The target is an N,N-dimethylformamidase beta subunit family domain-containing protein from Hyalangium.

Target sequence: MRFVSAPEPRAREASLQGDPSWRKGRPASPGELHVSSSTQAARPGEHISVEVSARESAVVRAEVFRLGVYGGSGAAKVWSSEPITVSAQARCARAACPARQSFSFEISRDWEPGLYLVKVTRLDGLRSFTSLVVKERPPEEPRS

Starting nanobody, numbered sequentially along the chain: EVQLVESGGGLVQAGGSLRLSCVASGISFNLDFMAWYRQPPGNERDWVATIINGNTAYADSVKGRFTVSRDNAKNTLYLQMNSLEPEDTATYYCWDVLRDIWGQGTLVTVSS

Predicted starting complex, target first:
């Protein structure tokens, strides 16, 4: 019988450390470096495919941030990639473009609903963003 | 210095509409990454809507009722709020996300 361990510690899913580094970098024009995701909204547990279009072949890093106050940082980082090599390719601007994937990530089940940014940064500091809305999880169904 | 000034708040009956404006001074353009947040009485500031490079996104609670838009010639960000509900009562803030500049807020009160 455990009398002294009354409250179990819980992970504070909304208790993320703010990271002001998301603002760093030179903004790219769409022709220089462009990032787009397979969808603009998704739920925890879904995978997101991301296309990176670049004028010149490059190595980039990808990071995902949740926007918010975060003690004045404006965002908190929730995911980062290994370096990604992208080949030079034109951005597809047509509505019926073929899907292309430069990398992907999973929306963790512990990510809070809200607005997220997918940031792609070239090694020389050129960066581009796209946004993603993470929706609330549906209520958990009772087991029968 | 860049400043953001919200206006257009007020008292409105449920089902009504309001249009909020956020005028940016000291910048010639670059409303490319702007957001609306709101703070209900006694609560934390919550995300409402964002515009990034012409693409818009909305919180689930306002989607279909609220529309964010911009007029770069007037350095103005707008939030059109339709079908207002008492739960929309809050102080509404615009945010220049990259410069980290907030406006002073404008109060919206929706009565039942």
């Amino acid at each position: 019988m455990r009398f002294v361990s009354a409250p179990e510690p819980r992970a504070r899913e909304a208790s993320l450390q703010g990271d002001p580094s998301w603002r760093k970098g030179r903004p790219a024009s769409p022709g220089e470096l462009h990032v787009s995701s397979s969808t603009q909204a998704a739920r925890p547990g879904e995978h997101i495919s991301v296309e990176v279009s670049a004028r010149e072949s490059a190595v980039v890093r990808a990071e995902v941030f949740r926007l918010g106050v975060y003690g004045g940082s404006g965002a908190a980082k929730v995911w980062s990639s290994e370096p990604i090599t992208v080949s030079a390719q034109a951005r597809c601007a047509r509505a019926a473009c073929p899907a292309r994937q430069s990398f992907s990530f999973e929306i963790s089940r512990d990510w809070e609903p809200g607005l997220y940014l997918v940031k792609v940064t070239r090694l020389d500091g050129l960066r581009s963003f796209t946004s993603l809305v993470v929706k609330e999880r549906p209520p958990e169904e009772p087991r029968s | 210095e860049v400043q953001l000034v919200e206006s257009g708040g007020g008292l409105v009956q449920a089902g009504g509409s309001l249009r909020l404006s956020c005028v940016a001074s000291g910048i010639s353009f670059n409303l490319d990454f702007m957001a609306w947040y709101r703070q209900p009485p006694g609560n934390e500031r919550d995300w409402v809507a964002t515009i990034i490079n012409g693409n818009t996104a909305y919180a689930d609670s306002v989607k279909g009722r609220f529309t964010v838009s911009r007029d770069n010639a007037k350095n103005t960000l707008y939030l059109q709020m339709n079908s207002l509900e008492p739960e929309d009562t809050a102080t509404y803030y615009c945010w220049d996300v990259l410069r980290d500049i907030w406006g002073q807020g404008t109060l919206v009160t929706v009565s039942s």

Every structure and binding effect described here is a computational prediction, not a measurement.

## Mutant 1: I52L

Binder residue I52, in CDR2, only grazes target S131. Against the target, the I52L variant is predicted to perform better than the starting design. L52 rests against target T130 and S131. Leucine branches farther from the backbone than isoleucine, which may let it reach this strand more easily. The mutant becomes the reference, the design on which the next substitutions are made.

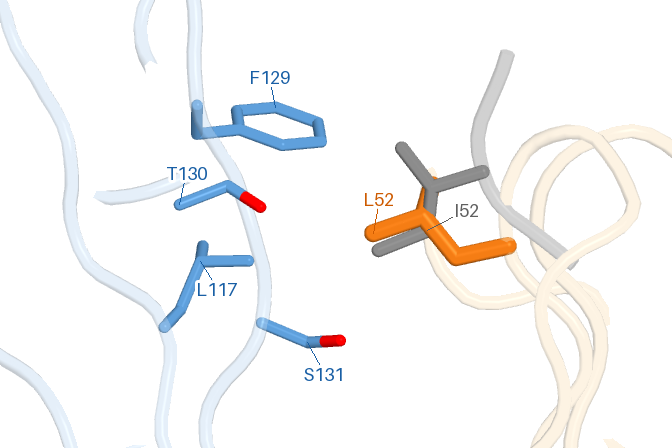
I52L near target L117, F129, T130 and S131, with the old side chain gray, the new one orange and target residues blue. Only one of the repeated predictions is pictured each time, with dashes for its possible hydrogen bonds; the text counts only contacts that most of the models share.

## Mutant 2: L52V

L52V replaces the leucine lying against target T130 and S131. After this substitution, the binder is expected to lose affinity relative to the reference. V52 hardly reaches S131, binder V97 loses its backbone hydrogen bond to target R23, and binder K63 approaches the like-charged target K135. Valine, short and branched at the beta carbon, seems to share isoleucine's poor reach. L52 stays.

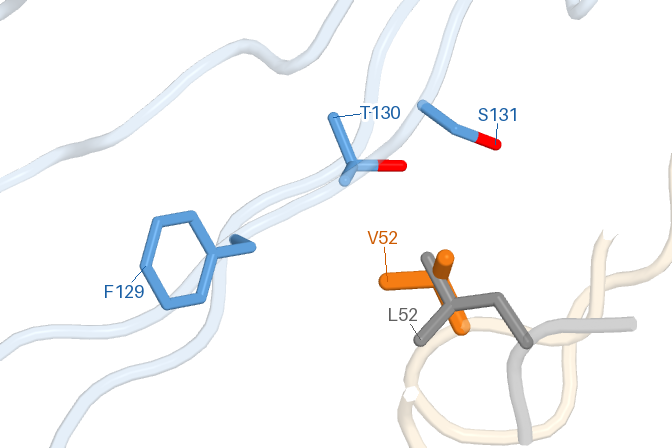
L52V beside target F129, T130 and S131.

## Mutant 3: F29S/A57L

Binder F29, in CDR1, has no steady target contact, while A57, in CDR2, just brushes target L115 and V133. F29S/A57L is predicted to strengthen binding.

S29 also makes no steady contact, but L57 meets target Q40, S131 and V133. Binder E44 gains contact with target A11 and a hydrogen bond to the backbone of R12, while binder L52 leaves S131. Leucine plausibly fills space that alanine leaves empty, though the two substitutions cannot be credited separately. Both enter the reference.

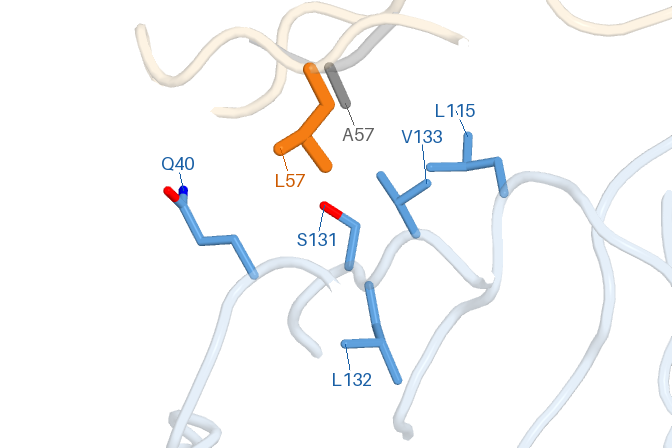
A57L among target Q40, L115, S131 and V133.

## Mutant 4: L98I

Binder L98, in CDR3, lies against the ring of target F129. The binder carrying L98I is predicted to underperform the reference by a wide margin. I98 still touches F129, so the contacts do not explain the loss. Branching next to the backbone may suit this loop poorly. The reference keeps L98.

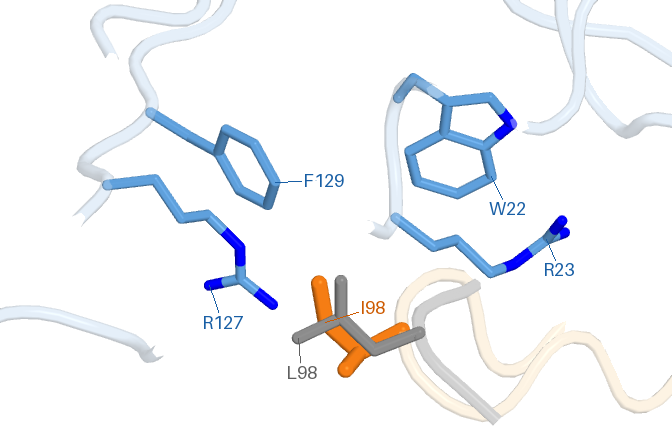
L98I with target W22, R23, R127 and F129.

## Mutant 5: L98Y

L98Y puts an aromatic ring in place of the leucine that touches target F129. By prediction, it impairs binding. Y98 maintains that contact, but binder F33 loses its own contact with F129. The larger side chain may disturb how the two binder residues share the target ring. Tyrosine is not kept.

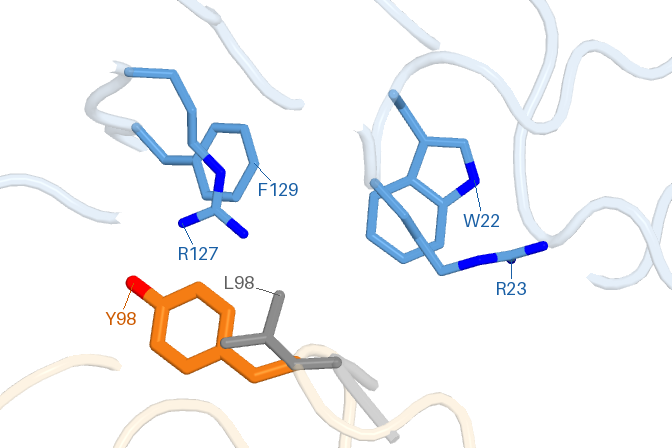
L98Y with target W22, R23, R127 and F129.

## Mutant 6: F33I

Binder F33, in CDR1, sits against the hydrophobic target residues L117 and F129. The F33I variant is predicted to perform far worse than the reference. The model cannot place it on the target with confidence, so its contacts are unknown. A broad, flat ring may cover this patch in a way that isoleucine cannot. F33 remains.

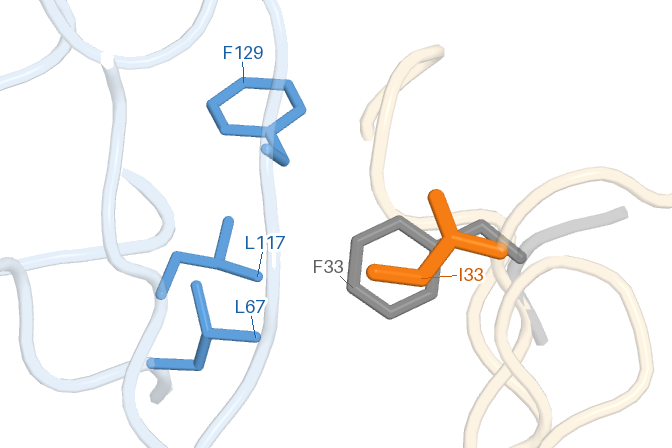
F33I near target L67, L117 and F129.

## Mutant 7: L98E

L98E introduces a negative charge where the binder's leucine meets target F129. After L98E, the binder is expected to show a large loss in affinity. E98 forms a salt bridge with target R127, but neither it nor binder F33 now lies against F129. An ion pair that is probably exposed to water seems a poor exchange for hydrophobic packing. L98 is retained.

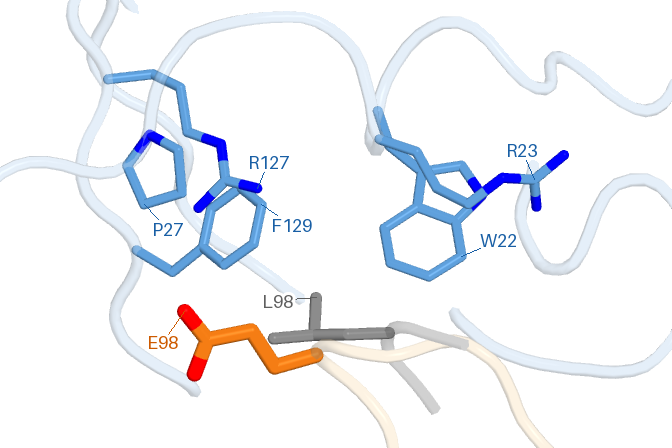
L98E with target W22, R23, R127 and F129.

## Mutant 8: D100N

Binder D100, in CDR3, rests against target R23 and forms a salt bridge with it. D100N is predicted to strengthen binding.

N100 gives up the salt bridge but stays against R23, adds contact with target W22 and forms a hydrogen bond to the backbone of target G72. The salt bridge from binder D46 to target R12 also disappears. Unlike a carboxylate, an amide can donate a hydrogen bond, and it costs less to bury, which may explain the gain. D100N joins the reference.

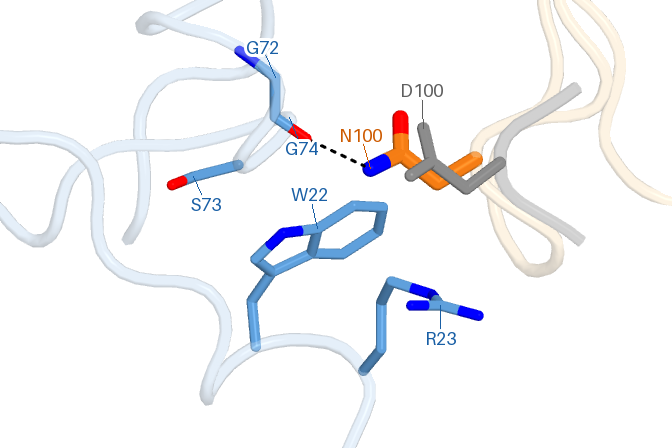
D100N among target W22, R23, G72, S73 and G74.

## Mutant 9: R99K

Binder R99, in CDR3, makes a backbone hydrogen bond to target R23. The binder carrying R99K roughly matches the reference in predicted binding. K99 has only a glancing contact with R23. Since the original interaction involves the backbone, the arginine side chain probably contributes little. The reference is unchanged.

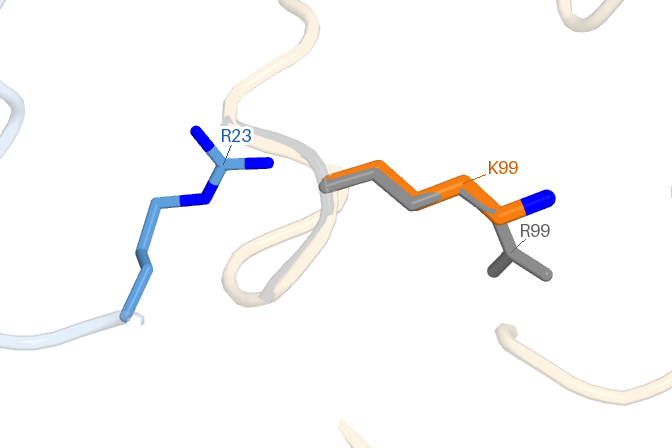
R99K next to target R23.

## Mutant 10: L52H/R99E

In the current reference, binder L52 touches target F129, and R99 has its backbone hydrogen bond to target R23. L52H/R99E is computed to make little difference to binding.

H52 forms a hydrogen bond with target S131, E99 only skims R23, and binder F33 loses contact with F129. The new polar contact may make up for lost packing, although opposing effects of the two substitutions cannot be excluded. Neither is carried forward.

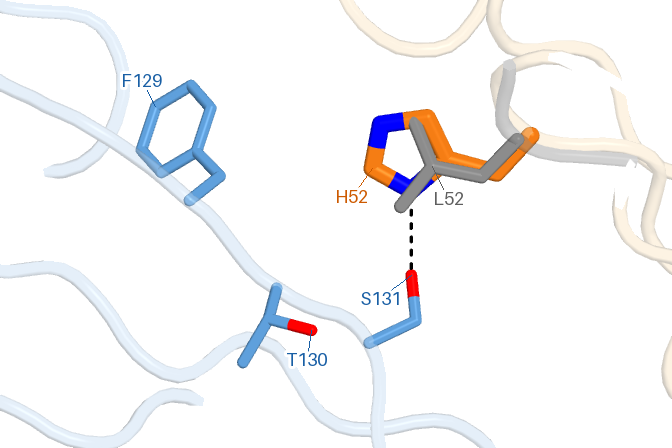
L52H beside target F129, T130 and S131.

## Mutant 11: L52F

L52F enlarges the binder's leucine next to target F129. The variant is predicted to perform on par with the reference. F52 spreads across target F129, T130 and S131, but binder F33 loses F129 and binder D60 loses its salt bridge to target K135. Gains and losses may cancel, so a wider local contact need not improve the whole interface. L52 stays.

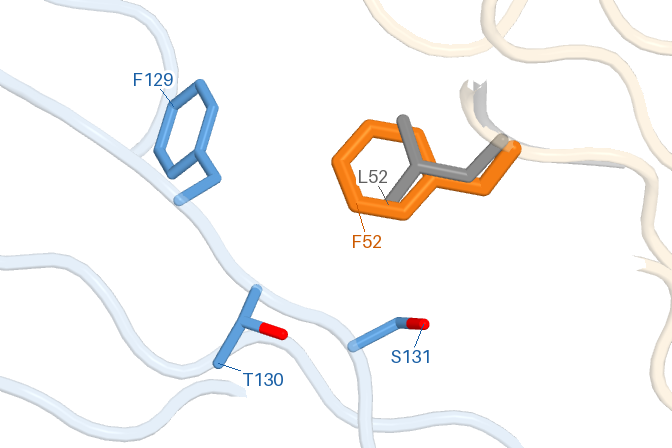
L52F beside target F129, T130 and S131.

## Mutant 12: V97I

Binder V97, in CDR3, nestles against target W22. After V97I, the binder is expected to have about the same affinity as the reference. I97 keeps W22 and also reaches target L67, while the salt bridge from binder D60 to target K135 is lost. This hydrophobic site apparently has room for one more carbon, with no net benefit. V97 is retained.

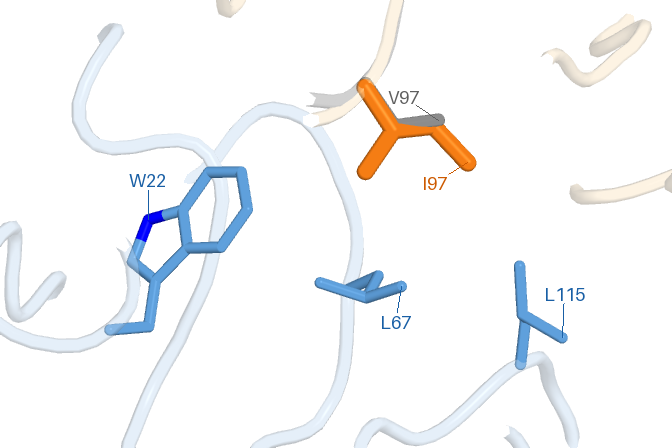
V97I with target W22, L67 and L115.

## Mutant 13: R99N

R99N removes the charge from the binder residue that makes a backbone hydrogen bond to target R23. It is predicted to leave binding essentially unchanged. N99, like lysine and glutamate before it, makes only faint contact with R23. Neither length nor positive charge appears important here. The reference keeps R99.

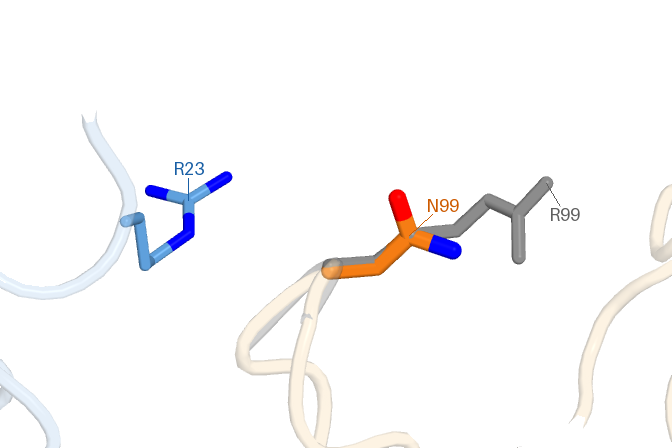
R99N next to target R23.

## Mutant 14: N100T

Binder N100 lies against target W22 and R23 and forms a hydrogen bond to the backbone of G72. The binder carrying N100T underperforms the reference in predicted binding.

T100 merely brushes target W22, R23, G72 and G74, the hydrogen bond is gone, and binder W95 loses contact with W22. Being neutral and polar is apparently not enough: threonine's hydroxyl probably cannot reach as far as asparagine's amide. N100 remains.

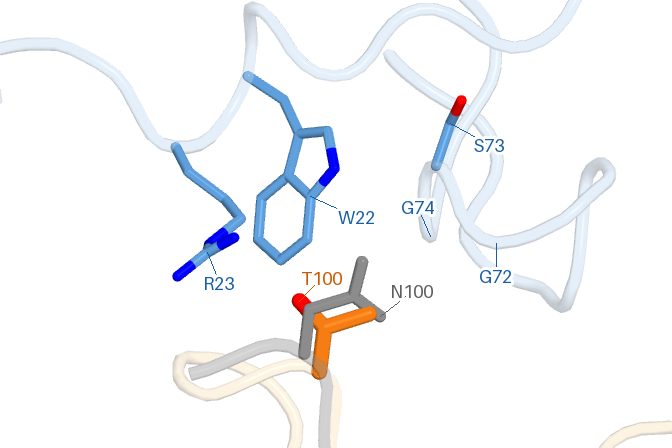
N100T among target W22, R23, G72, S73 and G74.

## Mutant 15: L57F

Binder L57 contacts target Q40 and V133. By prediction, L57F severely impairs binding. F57 touches the same residues, and the salt bridge from binder D60 to target K135 is lost. That bridge also disappears with L52F and V97I at little cost, so the contacts do not explain this result. The rigid ring may simply fit less well than leucine. L57 stays.

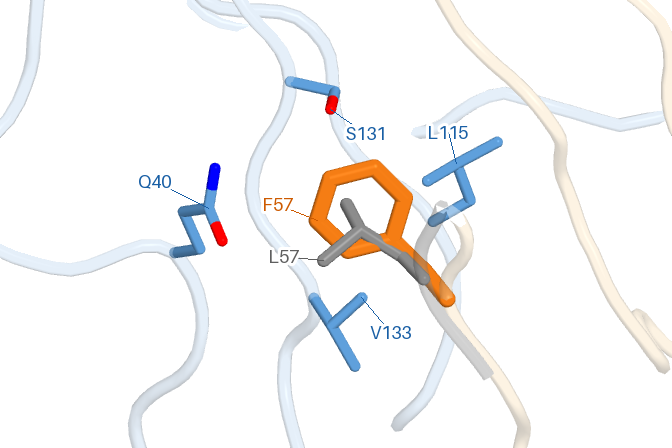
L57F among target Q40, L115, S131 and V133.

## Mutant 16: L57V/N100D

This mutant shortens binder L57, which touches target Q40 and V133, and restores aspartate at N100, which engages target W22, R23 and G72. The L57V/N100D variant is predicted to perform far worse than the reference.

V57 keeps only V133. D100 regains the salt bridge with R23 but loses W22 and G72, and binder E44 loses its contacts with target A11 and R12. N100D undoes an earlier gain and the shorter valine probably adds to the loss, but L57V is not tested alone. Neither substitution is kept.

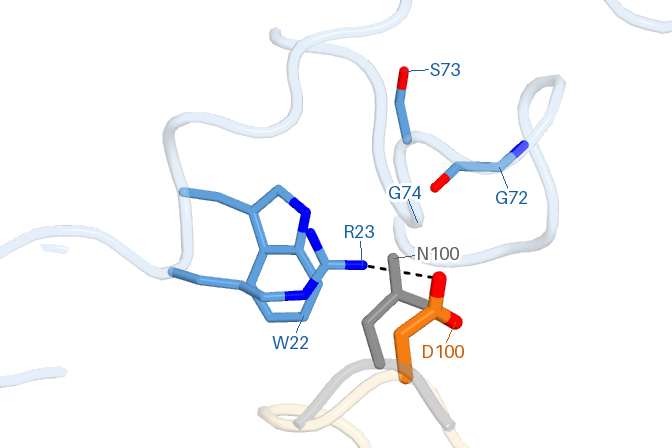
N100D among target W22, R23, G72, S73 and G74.

## Mutant 17: T50Y/R99E

Binder T50, in CDR2, sits against target L115, and R99 makes its backbone hydrogen bond to target R23. After T50Y/R99E, the binder is expected to show a large loss in affinity.

Y50 touches target L67 as well as L115, and E99 hardly meets R23. Binder F33, Y37 and E44 lose their contacts with target F129, G68 and A11, respectively. Given the tolerance seen at position 99, crowding by tyrosine is the likelier cause, though no mutant isolates it. The reference is unchanged.

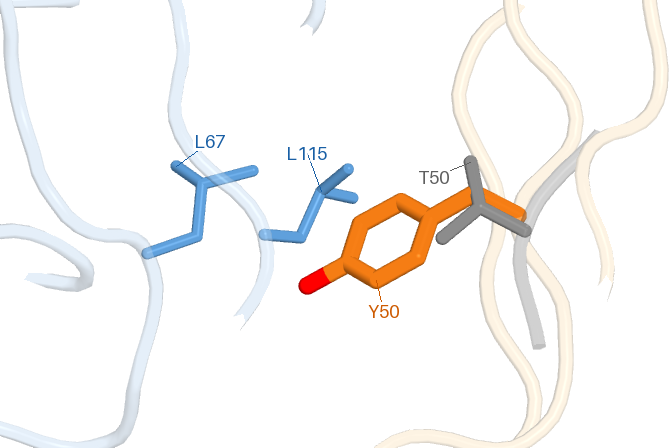
T50Y near target L67 and L115.

## Mutant 18: V97S

V97S places a small polar side chain where the binder's valine contacts target W22. It is predicted to weaken binding sharply. No reliable bound structure emerges, so new contacts cannot be described. With valine and isoleucine both tolerated, the likely requirement is a hydrophobic surface against the tryptophan ring. V97 is retained.

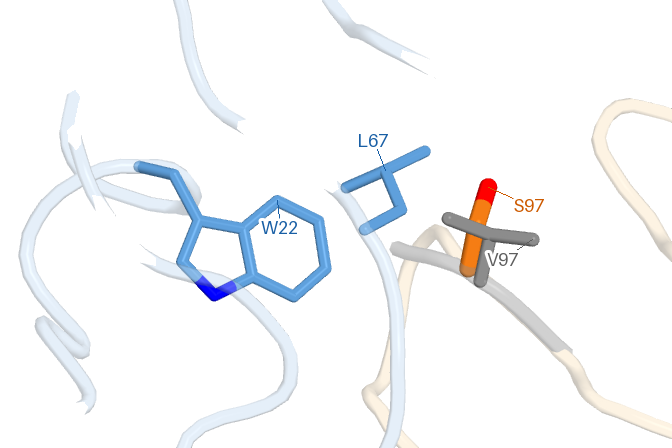
V97S, laid onto the earlier design's pose, near target W22 and L67.

## The final design and what the target favors

The best design is mutant 8, which carries F29S/I52L/A57L/D100N. It is predicted to bind far better than the starting nanobody, and its interface is modelled with confidence.

Final sequence: EVQLVESGGGLVQAGGSLRLSCVASGISSNLDFMAWYRQPPGNERDWVATILNGNTLYADSVKGRFTVSRDNAKNTLYLQMNSLEPEDTATYYCWDVLRNIWGQGTLVTVSS

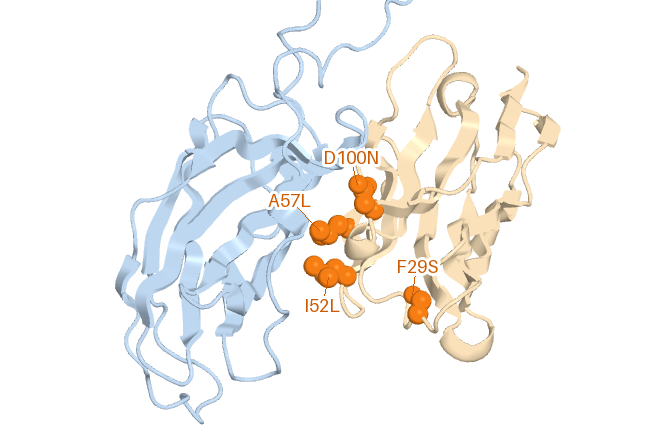
The whole final complex, with the target pale blue, the binder pale orange and side chains that differ from the start as orange spheres.

The predictions favor close hydrophobic packing across the target's strands. Binder F33 covers target L117 and F129 and appears to need its ring. L98 shares F129 and is preferred to isoleucine, tyrosine and glutamate. Binder position 52 favors leucine over isoleucine or valine and tolerates phenylalanine. At 57, leucine is the best-supported choice against target Q40 and V133, and at 50, the small threonine is the safer choice against target L115.

Around target W22 and R23, the predictions favor valine or isoleucine at binder position 97 and asparagine at 100, where it reaches the backbone of target G72. Position 99 accepts varied side chains. Binder W95 also contacts target W22, L67 and G74, while framework residues Y37, E44, R45, W47 and W102 extend the interface, though none of these is tested by substitution.

The predictions argue against a polar residue at binder position 97, a ring at 57 and probably bulk at 50. They also disfavor acidic side chains at 98 and 100, where a salt bridge to a target arginine appears to be worth less than the contacts it replaces.